# Side-chain variation in a minibinder against an N-acetyltransferase domain-containing protein

The starting design is an 86-residue minibinder that lays two helices against an N-acetyltransferase domain-containing protein. All structures and effects on binding described here are computed predictions, presumably sensible estimates, and none has been measured.

Target sequence: MSVRHAKLHDIEPLGELLDSYRVFYDQPSDPAGARNFLAHRLGLGDSHLLVYEDKDDELLGFVQLYPLFTTVRLAPLWLLNDLFVAPQARQRGIGRALMNAARDLALDNGVRHLKLATQIENHVAQGLYESLGWQRDTVFYHYALAVDDKVLEESCP

Starting design: GIKEEVEHLIRKLAAYKRRLPKVIAWSASLKKQLKEARENGDSAGKIASLEQGIEYAKDNIEYNPEKIVETAIKLKKEIAQYKREN

Folding the sequences together gives this model.
Amino acid sequence: MSVRHAKLHDIEPLGELLDSYRVFYDQPSDPAGARNFLAHRLGLGDSHLLVYEDKDDELLGFVQLYPLFTTVRLAPLWLLNDLFVAPQARQRGIGRALMNAARDLALDNGVRHLKLATQIENHVAQGLYESLGWQRDTVFYHYALAVDDKVLEESCP
Amino acid sequence: GIKEEVEHLIRKLAAYKRRLPKVIAWSASLKKQLKEARENGDSAGKIASLEQGIEYAKDNIEYNPEKIVETAIKLKKEIAQYKREN
């Protein structure tokens, strides 16, 4: 049982985990879309994707990091964008194992800056992150903008 | 012990047997989407993405039967060892 890098042969079972993760965030179930997304990440190598595999070769969780940069520090910064543990596998330390492996991978790559965001109401995840030494950012607001290809062809008078 | 290892191998074998039809269905779905994308004149980027997905699905279709055979052979060996020791 260990955390390891995701491989191409994981796409189907990892797609099921990713689909469950998306449903947790109120997205409609789309296993085909999840598999396509993973195929692109693994094929292009543009993320770091780790899985927790039990002794029966079942995938029980994953963590995904996107490489970014911090301009002010002139250094790499990885975004820990996704952490998910299958509901039936929770409270067995799998989330902690995935987080520790992500930190160790960053260190092995010379990356000293990680960031993440979590829902305000997700107190379980917040407790895990804080127990691992993550510090809540109280300095900056988090802003988002939806950028539409203007549906506005249909609203053009 | 040997009993626990046999039970573990049975569960592992079941996992790969569950995955195989899903990856076959995934491949069939991608092939259908590619046919439709070509008929609709969709972008070259979308077509290339579907073609790449079909290659990944092919890899998964090849991988899962290999794991089934590998696990079944190991299970047979563990059962034979248990019988020799008991």

Binder helix 1 presents H8, R11, K12, Y16, R18 and R19, a largely basic set, to the mostly acidic target loop K55 to E58. Further along, binder K22 and V23 meet target E12, and binder W26 rests against target I11 and R35. Helix 2 brings S49, Y56, N60 and Y63 to a helical target surface that includes L8, H9, A39 and H40. Each candidate is compared with its parent, the best design up to that point.

## L9->S/I54->V

These mutations shrink two hydrophobic binder residues, neither in steady contact with the target. The candidate scores above the starting design and becomes the parent. S9 and V54 make no lasting contact either, so the interface does not explain the gain.

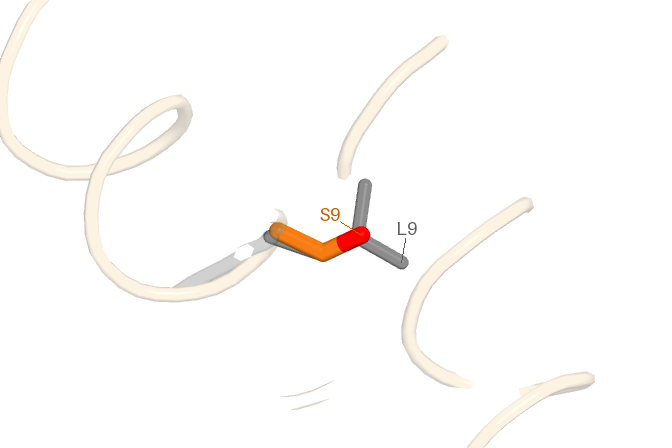
Binder L9->S, with the old side chain gray and the new one orange; target residues, blue in other close-ups, are too distant to draw. These views use one predicted model apiece and draw its polar contacts as dashes; some don't hold up in repeat predictions, and the text doesn't count them.

## G53->L

Binder G53, a helix 2 glycine with no regular target partner, becomes leucine. The mutation is expected to hurt greatly and is set aside. No reliable binding arrangement emerges; the added bulk may be hard to accommodate in this parent.

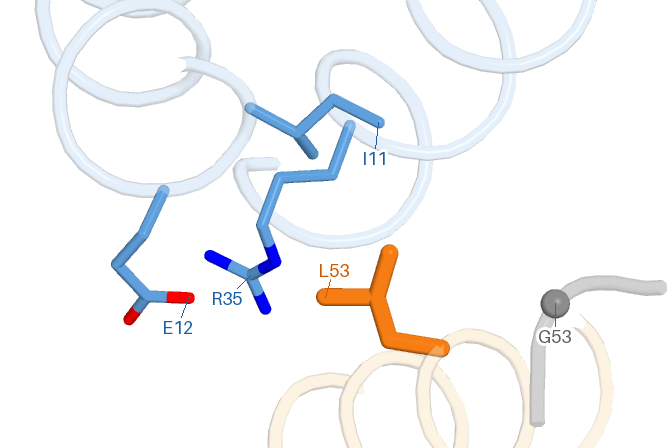
Binder G53->L with target I11, E12 and R35.

## G53->L/N60->P

The same leucine is paired with proline in place of binder N60, which hydrogen bonds to the backbone of target L8 and touches target H9. This candidate scores far below the parent and is dropped. Its placement is uncertain, and since G53->L alone fares similarly, little can be inferred about the proline.

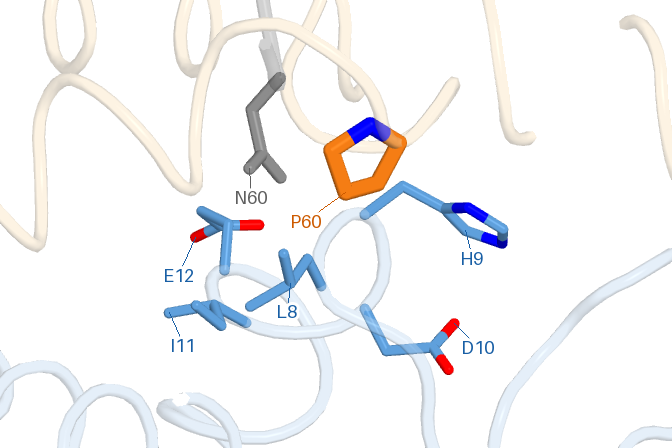
Binder N60->P, laid onto the earlier design's pose, with target L8 through E12.

## G53->L/P65->K

Here the leucine accompanies lysine in place of binder P65, which, like G53, lies in helix 2 without steady target contact. The pair scores far above the parent and is carried forward.

L53 now lies against target N36 and H40, while K65 has no persistent partner. Binder K22 gains a salt bridge to target E12, and binder W26 a hydrogen bond to target N36; binder Y56 and N60 lose their packing against target I11 and H9, respectively. Only P65->K separates this candidate from G53->L alone. Proline lacks the backbone NH that a helix uses, so its removal may let helix 2 adopt a shape that accommodates the leucine.

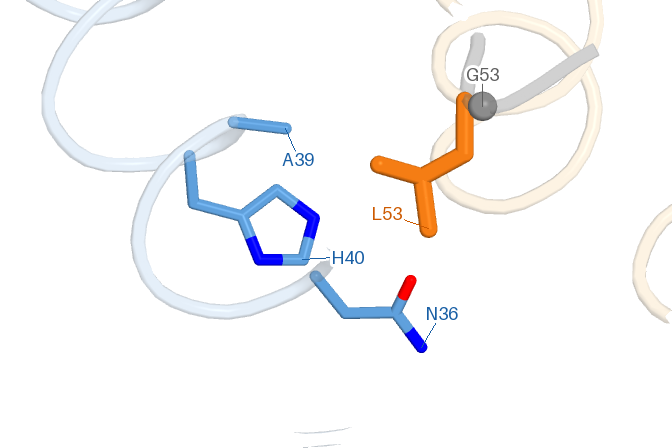
Binder G53->L with target N36, A39 and H40.

## K12->G/R19->H

Binder K12 lies against target D56 and D57. Binder R19 touches target P13, hydrogen bonds to the backbone of target D57 and forms a salt bridge with target E58. Replacing both is expected to hurt severely, and the parent stands. The binder cannot be placed with confidence. Lost positive charge beside the acidic loop is a plausible cause, and glycine may also loosen the helix.

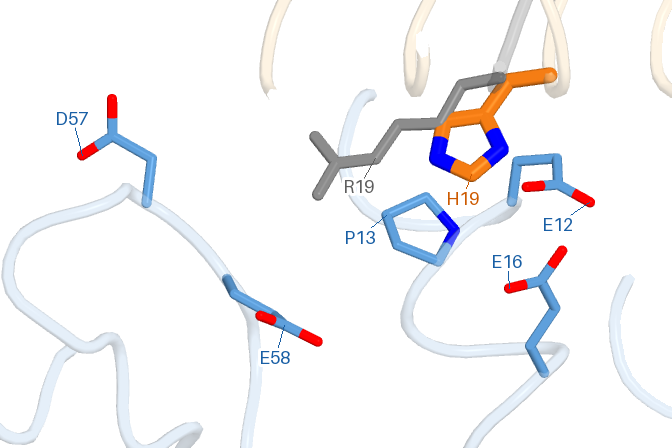
Binder R19->H with target E12, P13, E16, D57 and E58.

## H8->S/S49->N

Binder H8 contacts target K55 and hydrogen bonds to target D56, while binder S49 hydrogen bonds to target H40. With both mutated, the candidate scores about level with the parent, which is retained. S8 preserves the bond to D56, N49 only grazes H40, and binder R11 comes near the like-charged target K55. A small hydrogen bond donor may suffice at position 8.

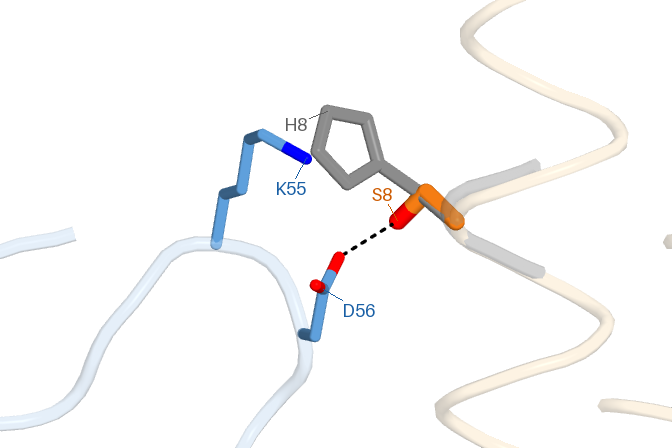
Binder H8->S with target K55 and D56.

## R19->H/Y63->K

Histidine again replaces binder R19, the partner of target P13, D57 and E58. Lysine replaces binder Y63, which rests against target H9 and hydrogen bonds to it. The result falls far below the parent and is discarded. There is no dependable model of this complex. Histidine, shorter than arginine and mostly neutral, probably serves the acidic loop poorly, although R19->H is never tested alone.

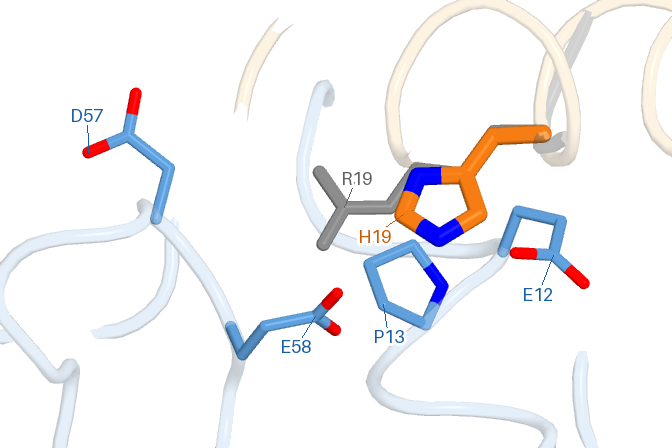
Binder R19->H, laid onto the earlier design's pose, with target E12, P13, D57 and E58.

## W26->K/L53->G

Binder W26 covers target I11 and R35 and bonds to target N36, while binder L53 meets target N36 and H40. Exchanging them for lysine and glycine is expected to hurt badly, so the parent remains. The prediction settles on no trustworthy arrangement. Both mutations remove nonpolar surface from one region, and lysine might also repel target R35.

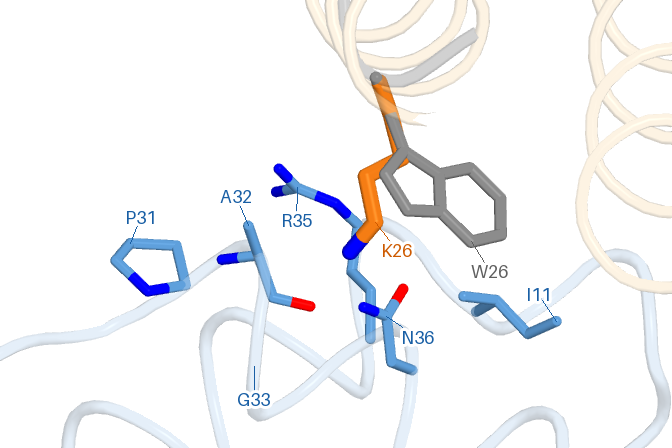
Binder W26->K, laid onto the earlier design's pose, with nearby target residues including I11, A32, R35 and N36.

## R11->K

Binder R11, which contacts target D56 and forms a salt bridge with it, becomes lysine. The candidate scores below the parent and is not kept. K11 makes the same kinds of contact, leaving the loss unexplained, though arginine's broad guanidinium group may hold a carboxylate better than a single amine does.

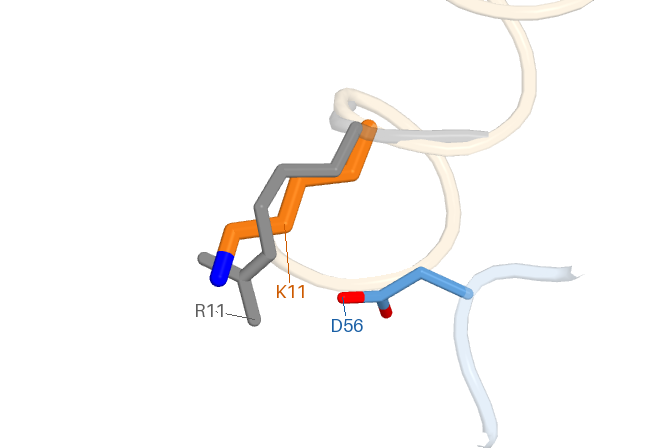
Binder R11->K with target D56.

## R19->W/W26->D

Tryptophan replaces binder R19, which spans target P13, D57 and E58, and aspartate replaces binder W26 beside target I11, R35 and N36. Together they score far below the parent and are abandoned. W19 meets target E12 and P13 but leaves the loop. D26 pairs with target R35, yet sits near the negative target E12. The binder shifts, and its H8 loses the hydrogen bond to target D56. The new salt bridge apparently cannot offset these combined changes.

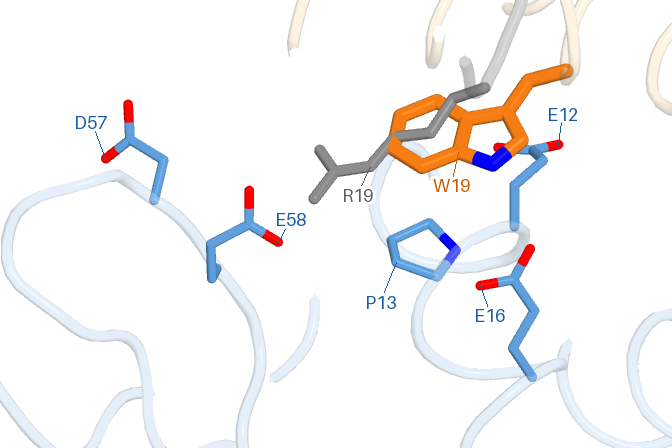
Binder R19->W with target E12, P13, E16, D57 and E58.

## W26->L

Binder W26 is now mutated alone, putting a smaller hydrophobic residue at its site by target I11, R35 and N36. This is expected to hurt greatly, and tryptophan stays. L26 touches target I11, N36 and A39 but cannot supply the hydrogen bond. The binder moves: its K12 and R19 gain salt bridges, but its K22 approaches the positive target R35 and its H8 loses hold of the loop. The large indole ring therefore seems to help position the whole helix.

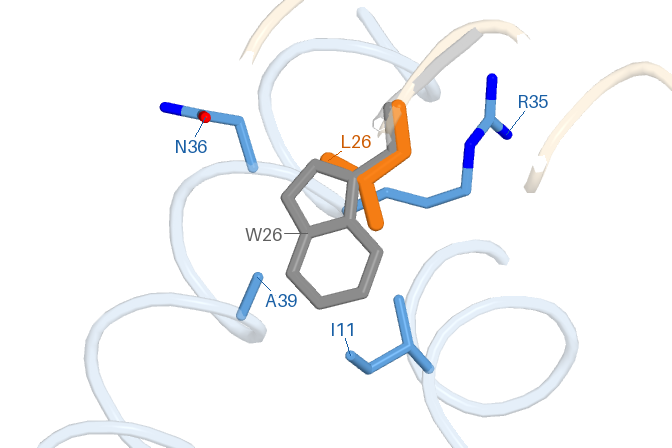
Binder W26->L, with the old binder laid onto the new pose, beside target I11, R35, N36 and A39.

## H8->V/N60->D

Both original binder residues make hydrogen bonds, H8 to target D56 and N60 to the backbone of target L8. The double mutant scores far below the parent, which is kept. V8 retains contact with target K55 and D60 meets target H9, but both bonds vanish, as does the packing of binder Y16 against target D57. Either lost bond could matter, as could the acid introduced near target E12.

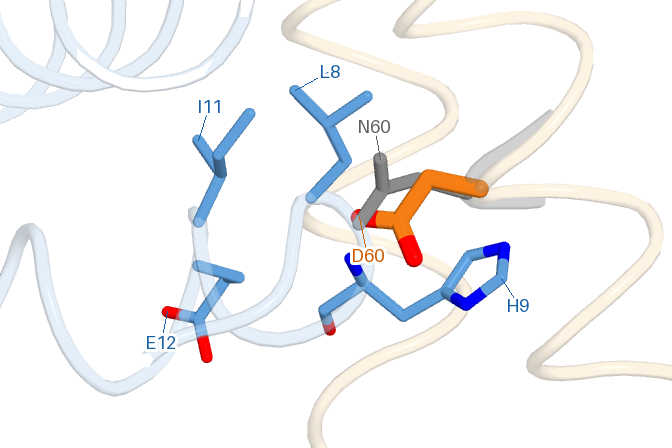
Binder N60->D with target L8, H9, I11 and E12.

## L53->N

Binder L53, lying against target N36 and H40, gives way to a polar residue of similar size. Little change is expected, and the parent keeps leucine. N53 only brushes target N36, A39 and H40, which suggests that close hydrophobic packing here is dispensable.

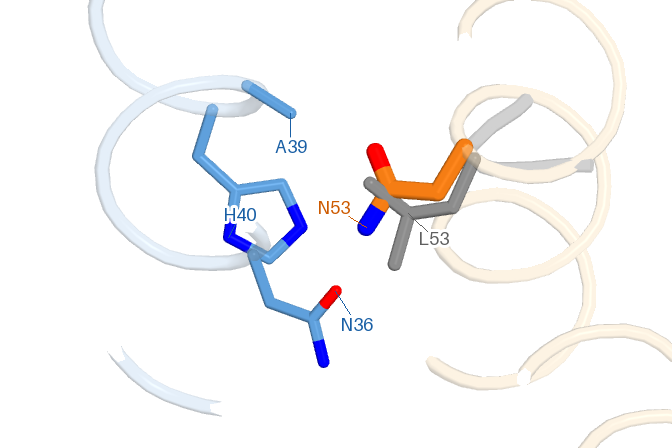
Binder L53->N with target N36, A39 and H40.

## A15->R/N60->Y

Larger residues replace binder A15, at the fringe of target D56 and E58, and binder N60, bonded to the backbone of target L8. The candidate lands far below the parent and goes no further. Its position on the target is unresolved. Crowding at either site could be responsible, even though arginine's charge suits the loop.

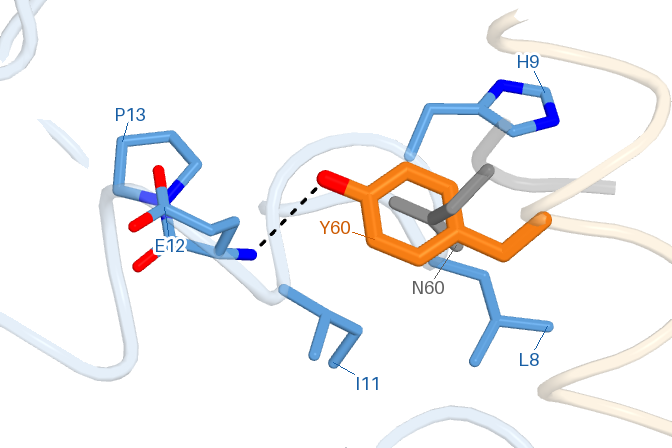
Binder N60->Y with target L8, H9, I11, E12 and P13.

## Y16->T

Threonine replaces binder Y16, which lies against target D57 and hydrogen bonds to it. The mutation is expected to hurt substantially and is not adopted. T16 makes no stable contact, presumably because it is too short. Binder K12 gains a salt bridge to target D57, but binder R18 loses its bridge to target E58 and binder R19 its bond to the loop backbone. Tyrosine thus appears to support its neighbours' contacts too.

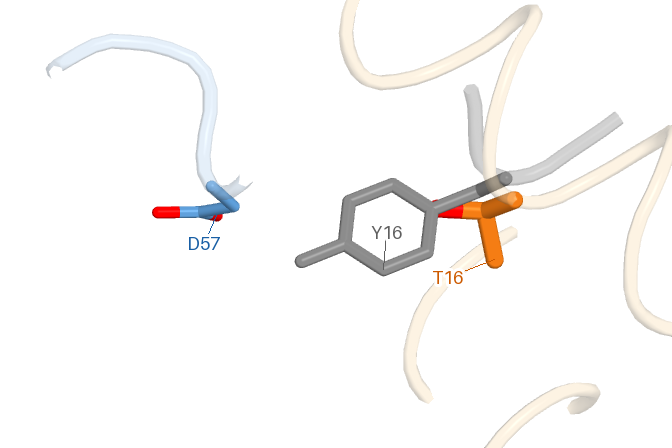
Binder Y16->T with target D57.

## V23->N/S49->K

Binder V23 touches target E12, and binder S49 hydrogen bonds to target H40. Mutating both leaves predicted binding about the same, and the parent is unchanged. N23 still meets E12, K49 makes only glancing contact with H40, and binder N60 regains contact with target H9. Both positions seem tolerant of polar replacements.

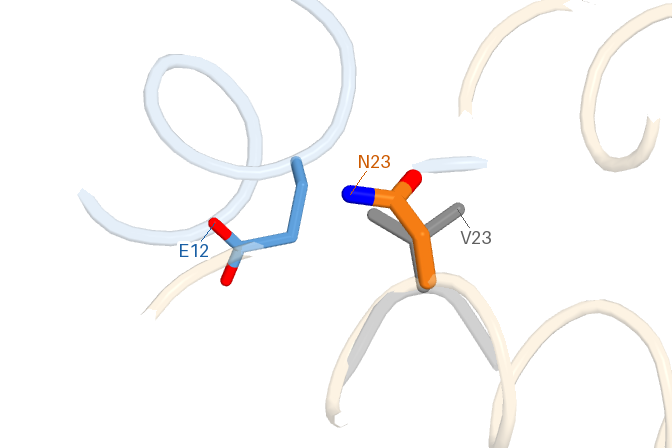
Binder V23->N with target E12.

## N60->P

Proline alone replaces binder N60, the residue bonded to the backbone of target L8. The candidate scores above the parent and takes its place. P60 sits against target H9 and I11, while binder Q52 and Y56 gain contact with target H40, Q52 also through a hydrogen bond. Proline often disrupts helices, but here its compact nonpolar ring may fit the surface and adjust how helix 2 lies. The earlier G53->L/N60->P candidate differs only in retaining P65, so this combination appears to depend on P65->K.

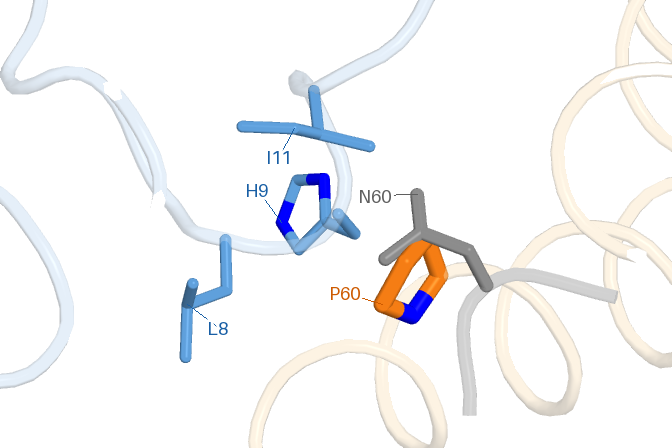
Binder N60->P with target L8, H9 and I11.

## L9->S/G53->L/I54->V/N60->P/P65->K

The best design of the series carries these five mutations. It scores far above the starting design, and its interface is predicted with confidence.

Final design: GIKEEVEHSIRKLAAYKRRLPKVIAWSASLKKQLKEARENGDSAGKIASLEQLVEYAKDPIEYNKEKIVETAIKLKKEIAQYKREN

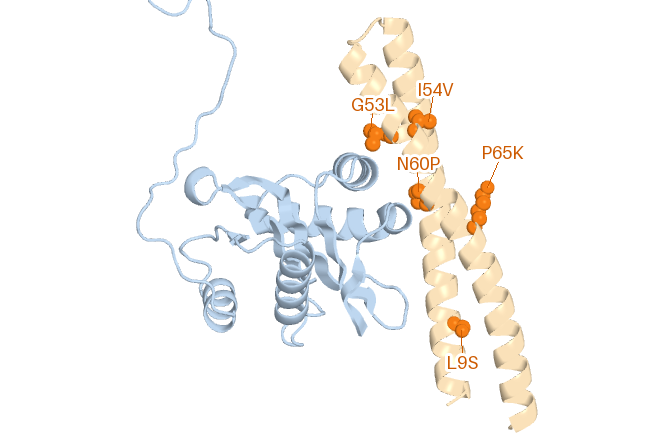
The final complex, with the target pale blue, the binder pale orange and side chains that differ from the start as orange spheres.

The predictions favor a binder that meets the target's acidic loop with long, basic or hydrogen-bonding side chains. Single mutations support arginine at binder position 11 and tyrosine at 16, along with tryptophan at 26 against target I11, R35 and N36. Support for binder K12, R19, Y63 and a hydrogen bond donor at 8 is less direct, coming from paired mutations. Binder R18, K22 and Y56 also carry modelled contacts but are never varied.

On helix 2, the predictions favor compact proline at 60 and accept leucine or asparagine at 53, with lysine in place of proline at 65. Binder positions 23 and 49 appear permissive. They argue against shortening the aromatic residues at 16 and 26, stripping positive charge from the face that meets the loop, and combining L53 with P65. More tentatively, they also disfavor an acidic or bulky residue at 60.